# Minibinder variants against a Micrococcaceae HTH luxR-type domain-containing protein

The target was an HTH luxR-type domain-containing protein from Micrococcaceae.

Target sequence: MEPATKLAAELIGLRDPEEYLQAAGELLLKLFPCENVVYNVLDVRAPAADVRVFPAYPFPTHAADILPEIWNDHPLVLSYQHDTGDGIWTPRRLSDLVTDTQLYRSHAYHETLAPLGSNRELAFLVTQPTPFTLTGWAINRVHQDFTDFEVHLAGYIQPVLRLLEASHHEKHPDIRWATAAHVHGLSAREQEILRLVGQGLTAKAISHLLGISPRTVAKHLEHSYTKLGCTNRVDALRRLRGE

Starting minibinder sequence: RLSPSLIRRLLELIFSFNAPYNNIIFNEIERVLRRSEDDDLDDDEIMRRVEEELERAVKRLRKRGVRLEEIIRR

Backbone model:
């Protein structure tokens, strides 16, 4: 426990969210023999997911329309949805929730765990800004399960990472975007167009990229502005970014 | 928002508690931080509020039959 305390103290001065996240991932890689650790920001209502893998690894970005299929049989996601109150702060092993046979049949295994080379996972939450948000770390192994000591170690470090997570102002731009879009009732097409506008593309460039007319792009933008309660793209983007 | 020195003091406090109670302790810390957000308090005032809430939280755990040595690290 004391080495984890000293390593965690090195994170205190990191004010930049990206530097913090990298250092926290490296901390977990030092504490746990594992293949990788994954930082997840999930919104089960939107739905939306932002996933960062450490060491850095290109992880597939899932289309929003398949996320519910993944969540519907993901043992850890389901376990958090069934818990109320302070029980959500208990670190969890996959092997405590499902058998290997059940796991290998799941969409969650094929879409998330298998690409990470993971058959064993230990996870814990660090924040839950809304009842529909799951934000936390997952530690992945191929074969050897996590011991009771390692579960206890996760429980020891979890409040540390919870405090450090709480100290940052702008944490999850993509999940914030998805949540705001959902609250205001933006269609998938409207979200896609606004995202491209946010990248600096003109309506003509967006029209070409999506294979639709510039008039259709303008119509989607006008509808999205009405839904967001604004009149121009600067305000629309600001609202979606939580600015 | 939170200063590095305050974060260090809060971490030291959290580390003085055993799992699983350390998460209960953090929940109390988080409530104090949220209630204090608009009050423009210095770090010592925040820590005093935190310590008061933690004393109440420990008393509640003990009333439920949890022994002090189960709550507090040695």
């Amino acid at each position: 426990m004391e080495p984890a305390t000293k390593l965690a103290a090195e994170l205190i001065g990191l004010r930049d969210p990206e530097e913090y996240l990298q250092a926290a991932g490296e901390l977990l890689l030092k504490l746990f023999p594992c293949e990788n650790v994954v930082y997840n920001v999930l919104d089960v209502r939107a739905p939306a997911a932002d996933v960062r893998v450490f060491p850095a690894y290109p992880f597939p970005t899932h289309a929003a329309d398949i996320l519910p299929e993944i969540w519907n049989d993901h043992p850890l996601v389901l376990s958090y949805q069934h818990d109320t109150g302070d029980g959500i702060w208990t670190p969890r092993r996959l092997s405590d929730l499902v058998t290997d046979t059940q796991l290998y049949r799941s969409h969650a295994y094929h879409e998330t765990l298998a690409p990470l080379g993971s058959n064993r996972e230990l996870a814990f939450l660090v924040t839950q800004p809304t009842p529909f948000t799951l934000t936390g770390w997952a530690i992945n192994r191929v074969h050897q399960d996590f011991t009771d000591f390692e579960v206890h170690l996760a429980g020891y470090i979890q409040p540390v990472l919870r405090l450090l997570e709480a100290s940052h102002h702008e944490k999850h731009p993509d999940i914030r975007w998805a949540t705001a879009a959902h609250v205001h009732g933006l269609s998938a097409r409207e979200q896609e167009i606004l995202r491209l506008v946010g990248q600096g593309l003109t309506a003509k460039a967006i029209s070409h990229l999506l294979g639709i007319s510039p008039r259709t792009v303008a119509k989607h933008l006008e509808h999205s502005y009405t839904k967001l309660g604004c009149t121009n793209r600067v305000d629309a983007l600001r609202r979606l970014r939580g600015e | 928002r939170l200063s590095p020195s305050l974060i260090r003091r809060l971490l030291e406090l959290i580390f003085s508690f055993n799992a699983p109670y350390n998460n209960i302790i953090f929940n109390e810390i988080e409530r104090v931080l949220r209630r204090s957000e608009d009050d423009d308090l210095d770090d010592d005032e925040i820590m005093r509020r935190v310590e008061e809430e933690l004393e109440r939280a420990v008393k509640r755990l003990r009333k439920r039959g949890v022994r002090l040595e189960e709550i507090i690290r040695r």

Every structure and binding effect described here was predicted by computation, not measured.

## 1. R73Q

With R73Q, the modelled interface deteriorated relative to the starting design, which served as the first template. Binder Arg73, in a loop near the C-terminus, had rested against target Tyr156, whereas the glutamine could not be placed reliably. The long arginine side chain may have reached the aromatic ring more easily than the shorter amide could. Arg73 was retained.

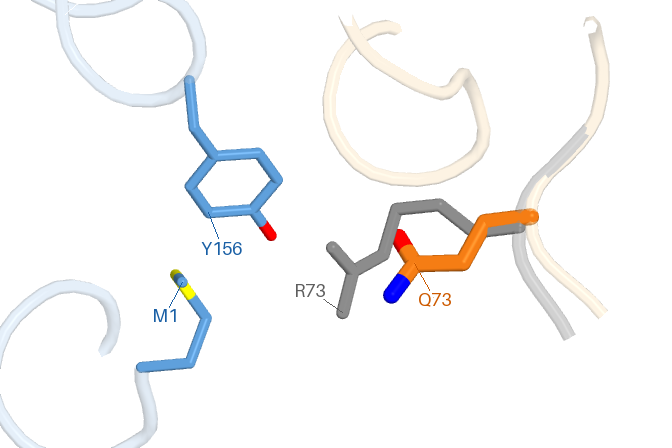
R73Q beside target Met1 and Tyr156, with the old side chain in gray, the new one in orange and target residues in blue. Throughout, dashed lines are the polar contacts of just the one model drawn; the discussion ignores those that don't recur across predictions.

## 2. L2W/F26N

The double mutation L2W/F26N made the modelled interface deteriorate sharply. In the template, Leu2 of the binder's N-terminal loop had touched target Ser167, and Phe26 in helix 2 had lain across target Pro159, Arg162 and Leu163. Neither replacement had a well-defined position in the model.

A bulky tryptophan may have fitted poorly near Ser167, or a polar asparagine may have been unsuitable beside the nonpolar Pro159 and Leu163. Asparagine also tends to weaken helices. Because the mutations came together, neither could be blamed alone, and both were dropped.

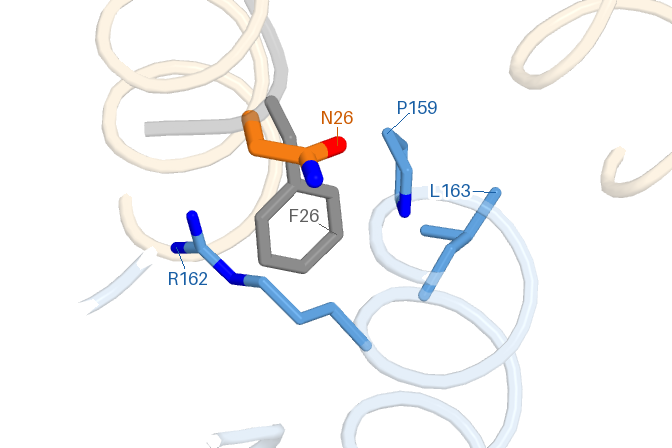
The F26N mutation with target Pro159, Arg162 and Leu163.

## 3. F15Q

F15Q improved the modelled interface. Phe15, in binder helix 1, had packed against target Thr5, Tyr156 and Val160. The glutamine kept the Val160 contact and formed hydrogen bonds to Thr5 and to the backbone of target Ala4. The adjoining binder loop also engaged Tyr156: Asn18 hydrogen-bonded to it, while Ala19 packed against it and bonded to it through the binder backbone.

This partly polar site seemed to suit a side chain with a hydrocarbon stem and a hydrogen-bonding tip. Removing the phenyl ring may also have let the loop approach the tyrosine. The variant became the template.

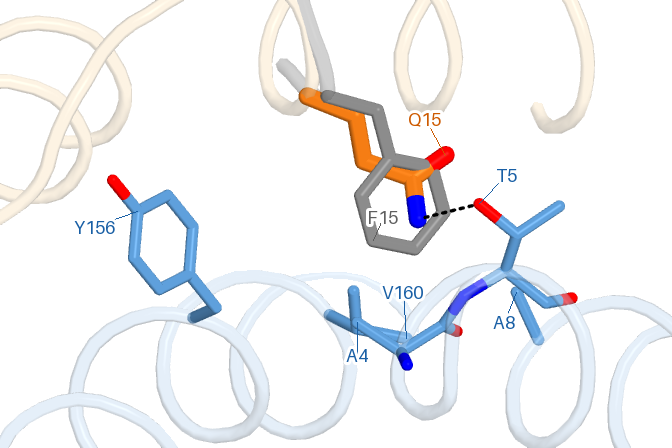
F15Q among target Ala4, Thr5, Ala8, Tyr156 and Val160.

## 4. L33F

The modelled interface was essentially unchanged by L33F. Leu33 in binder helix 2 had only grazed target Leu163, and the larger phenylalanine made full contact with it. Meanwhile, binder Gln15 lost its hydrogen bond to the backbone of target Ala4. The gain and loss may have offset each other, or both may have been minor. The template kept Leu33.

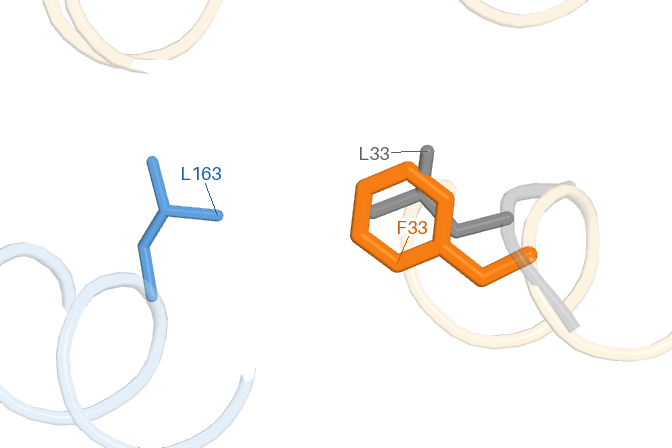
L33F next to target Leu163.

## 5. I14N

After I14N, the modelled interface deteriorated severely. Ile14 in binder helix 1 had sat against target Pro159 and Leu163, but the model gave no dependable placement for the asparagine. Those target side chains offer an amide no hydrogen-bonding partner, so burying one there would probably cost its interactions with water for little return. As a single mutation, this pointed to a need for hydrophobic packing at position 14, and isoleucine stayed.

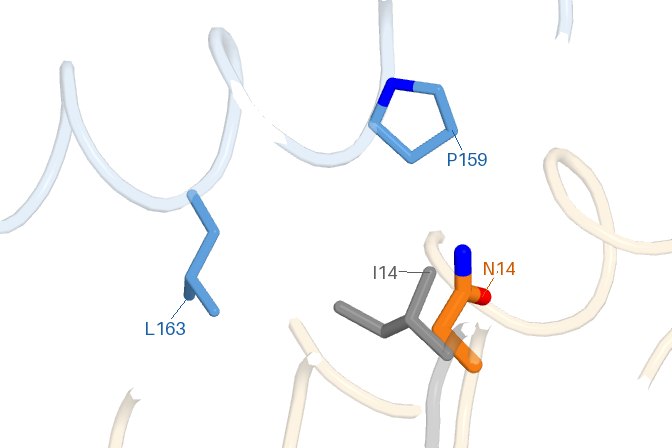
I14N with target Pro159 and Leu163.

## 6. A19P

A19P yielded an improved modelled interface. Ala19, in the loop between binder helices 1 and 2, had contacted target Gly155 and Tyr156, with a hydrogen bond from its backbone to the tyrosine. Proline, which has no backbone NH, gave up that bond but preserved the packing and extended it to target His152. Binder Gln15 also exchanged its bond to the backbone of target Ala4 for one to the backbone of Thr5.

The proline ring plausibly helped by covering more of the target helix and by stiffening the loop. A19P was carried forward alongside F15Q.

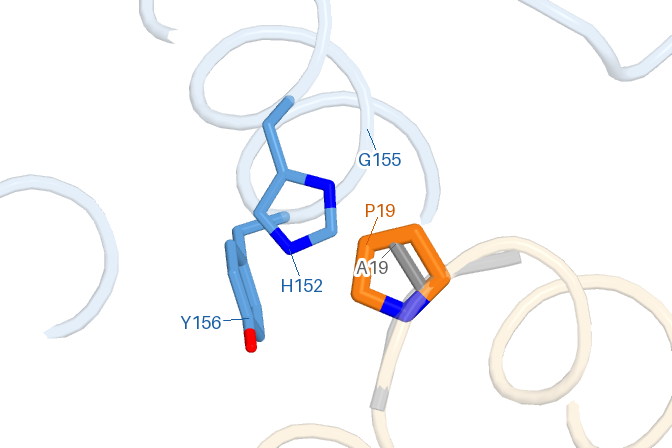
A19P against target His152, Gly155 and Tyr156.

## 7. N18S

N18S left the modelled interface about where it had been. Serine at this binder loop position hydrogen-bonded to target Tyr156 just as asparagine had, suggesting that either small polar residue could fill the role. A salt bridge between binder Glu30 and target Arg162, seen in the starting design but absent from the template, reappeared without evident benefit. The mutation was not adopted.

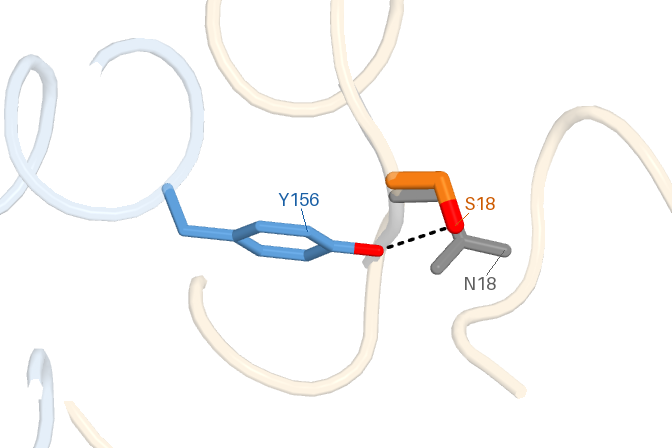
N18S beside target Tyr156.

## 8. N27T

With N27T, the modelled interface held steady. Asn27 in binder helix 2 had hydrogen-bonded to target Asp86 and Arg162, whereas threonine bonded to target Trp89 and Arg162. Nearby, binder Asn23 lost its bond to the Trp89 backbone and gained packing against target Gln158, and binder Glu30 again paired with Arg162. This polar network apparently could trade partners at little net cost. Asn27 remained in the template.

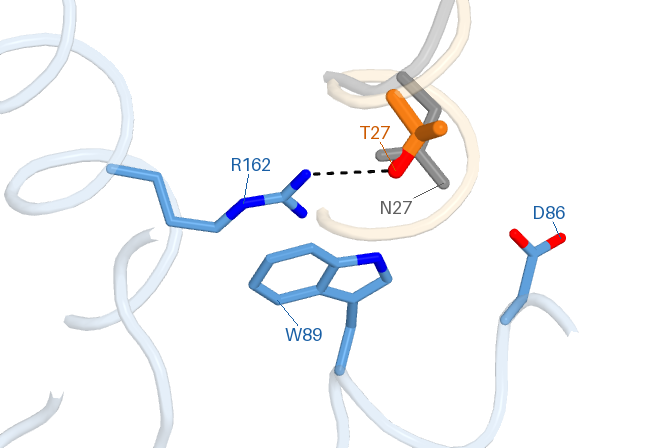
N27T with target Asp86, Trp89 and Arg162.

## 9. P4E/F26A

Together, P4E/F26A improved the modelled interface. Pro4, early in binder helix 1, had made only glancing contact with target Ile12 and Arg15, and the glutamate settled against Ile12. In helix 2, Phe26 had been packed against target Arg162 and Leu163, while the alanine merely brushed Pro159 and Arg162. Binder Glu30 regained its salt bridge to Arg162.

The benefit could have come from the glutamate's added packing, from a small, helix-favoring alanine leaving more room around Arg162, or from both. No variant separated them. The result did show that the aromatic ring at position 26 was dispensable in this background, so its loss alone was a doubtful explanation for the outcome of L2W/F26N. Both mutations entered the template.

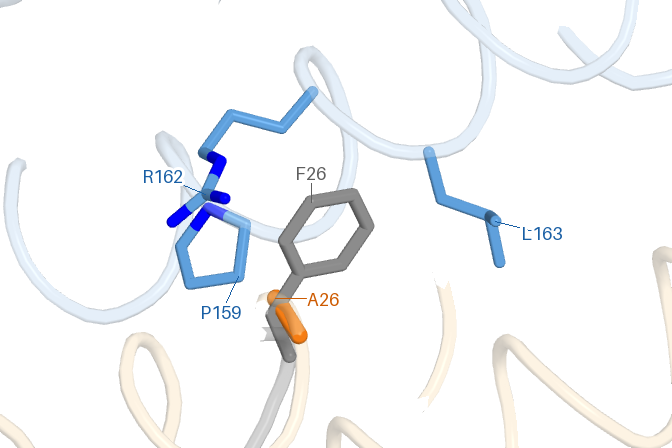
The F26A mutation with target Pro159, Arg162 and Leu163.

## 10. N18S

On the updated template, N18S made no appreciable difference to the modelled interface. The binder loop's hydrogen bond to target Tyr156 again survived the change to serine, and binder Glu30 picked up a contact with target Ala166. Serine and asparagine thus looked interchangeable here in both backgrounds. Asn18 was kept.

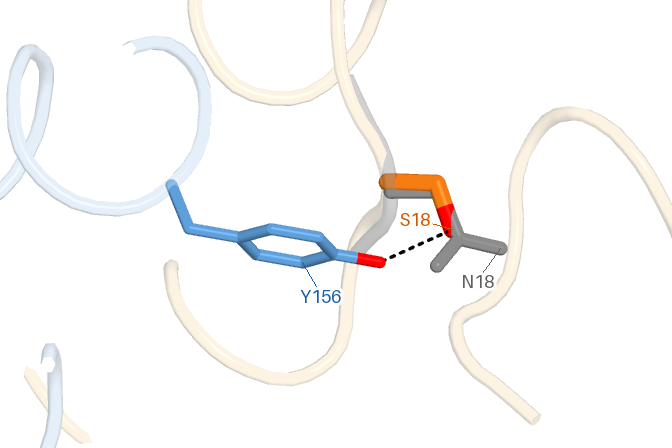
N18S and target Tyr156.

## 11. E37I

The E37I variant had much the same modelled interface as the template. Position 37 in binder helix 2 made no persistent contact with the target as either glutamate or isoleucine. That probably explained why replacing a charged side chain with a hydrophobic one mattered so little. The mutation was set aside.

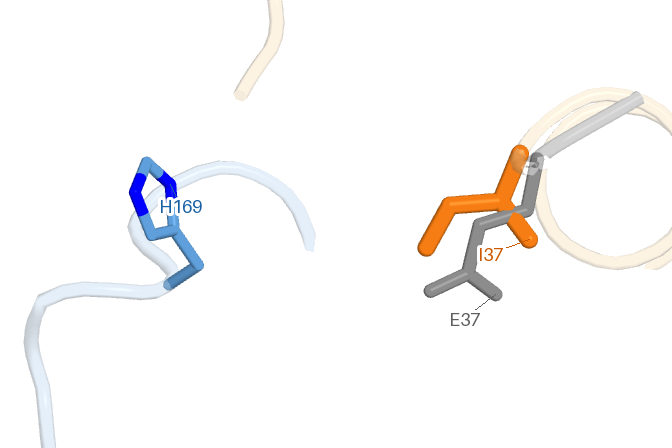
E37I shown with target His169.

## 12. S3H

S3H neither improved nor worsened the modelled interface to any clear degree. Ser3, in the binder's N-terminal loop, had scarcely reached target Arg15, and histidine found no lasting partner. Binder Ile14 also lost its packing against target Leu163, and the contacts did not explain why that carried no evident cost. The template retained Ser3.

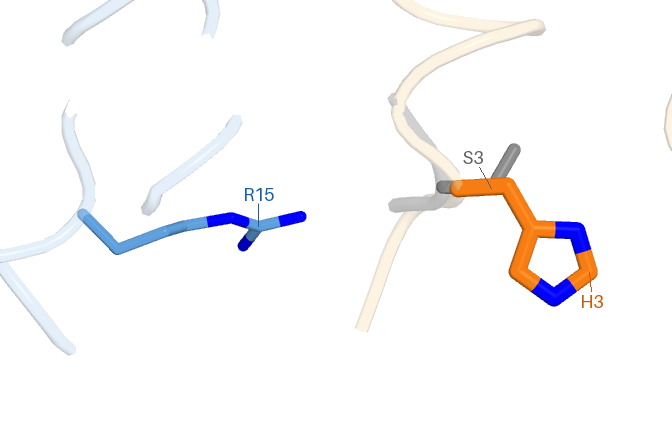
S3H shown with target Arg15.

## 13. E30L

The modelled interface improved with E30L. Glu30 in binder helix 2 had formed the salt bridge to target Arg162, and leucine replaced it with packing against the neighboring Leu163.

That bridge had come and gone in earlier variants without consistently affecting the outcome, which suggested that it contributed little. Exposed charge pairs compete with water, while leucine against leucine buries nonpolar surface, and this was a likely source of the gain. E30L joined the template.

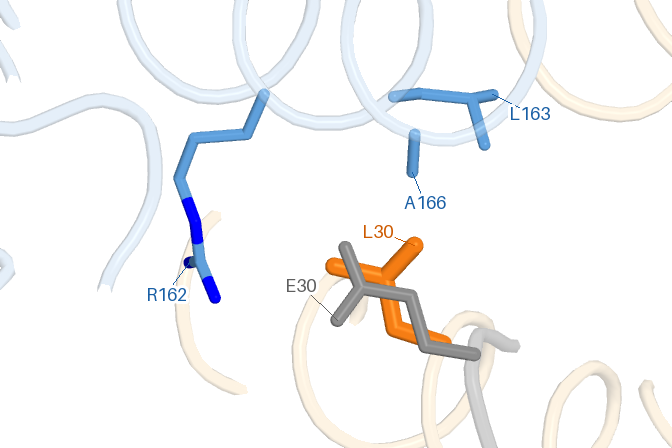
E30L near target Arg162, Leu163 and Ala166.

## 14. N27S

Little changed in the quality of the modelled interface with N27S. In this template, binder Asn27 hydrogen-bonded to target Asp86, Trp89 and Arg162. The shorter serine held on to Asp86 and Arg162 but not Trp89, and binder Ala26 came into contact with target Pro159. As with threonine, a small polar side chain that still reached Arg162 appeared sufficient. The variant was not carried forward.

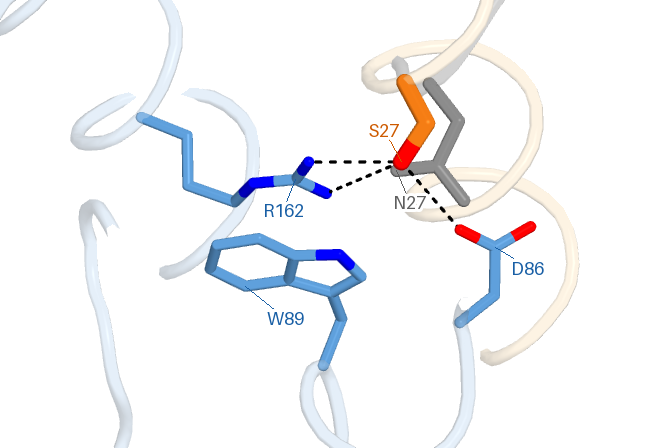
N27S among target Asp86, Trp89 and Arg162.

## 15. I7L

I7L gave a modelled interface on a par with the template's. In binder helix 1, leucine touched target Ile12 and Ser167, as isoleucine had. Further packing appeared between binder Leu11 and target Ala8, and between binder Ile29 and target Leu163, but brought no clear advantage. The site seemed to accept either aliphatic shape, and Ile7 stayed.

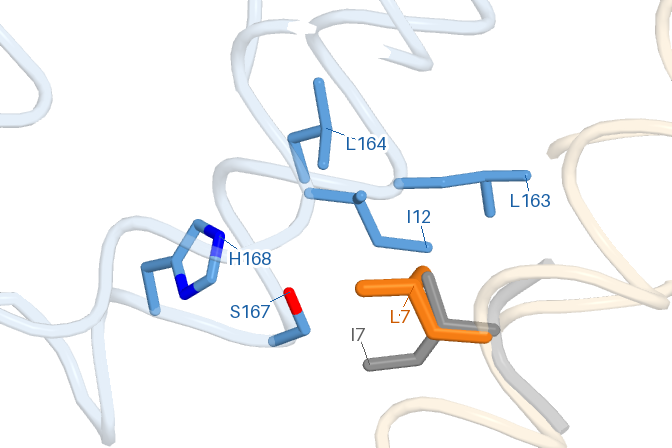
I7L with target Ile12, Leu163, Leu164, Ser167 and His168.

## The final design

The best design was variant 13, which carried P4E/F15Q/A19P/F26A/E30L. Its modelled interface was greatly improved over that of the starting design and was predicted with confidence.

Final sequence: RLSESLIRRLLELIQSFNPPYNNIIANEILRVLRRSEDDDLDDDEIMRRVEEELERAVKRLRKRGVRLEEIIRR

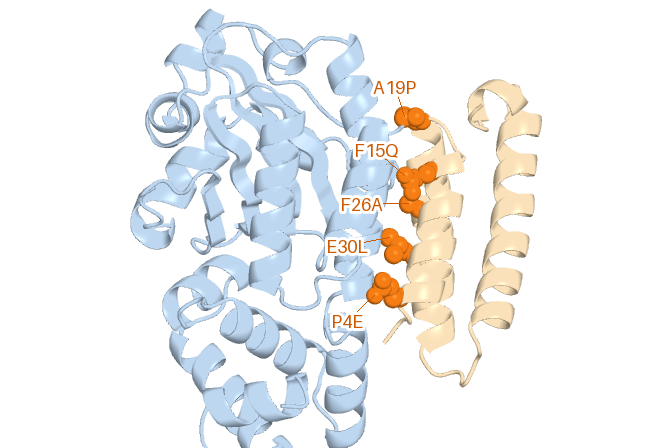
The whole final complex, with the target in pale blue, the binder in pale orange and the side chains that differ from the start as orange spheres.

## What the predictions favored for this target

The predictions favored aliphatic side chains over the hydrophobic surface formed by target Ile12, Pro159, Val160 and Leu163. Binder Ile7, Leu10, Leu11, Ile14 and Leu30 covered it, although positions 10 and 11 were never varied. The clearest evidence came from position 14, where isoleucine far outperformed asparagine, and position 30, where leucine did better than a salt-bridging glutamate.

Around that surface, the models favored neutral hydrogen-bonding groups and a close-fitting loop. Binder position 15 preferred glutamine to phenylalanine beside target Thr5, and position 19 preferred proline to alanine against target His152, Gly155 and Tyr156. Asparagine or serine at binder position 18 served Tyr156, while asparagine, threonine or serine at position 27 served target Arg162. Binder Asn22 and Asn23, also never varied, supplied further bonds to target Gly155, Trp89, Gln158 and Arg162. Glutamate at binder position 4 and alanine at position 26 were supported only as a pair.

The changes to avoid, by these predictions, were a polar residue such as asparagine at binder position 14, glutamine in place of Arg73 beside target Tyr156, and the L2W/F26N combination. The mutations tried at binder positions 3, 7, 33 and 37 offered no clear gain in predicted binding, even where they added contacts.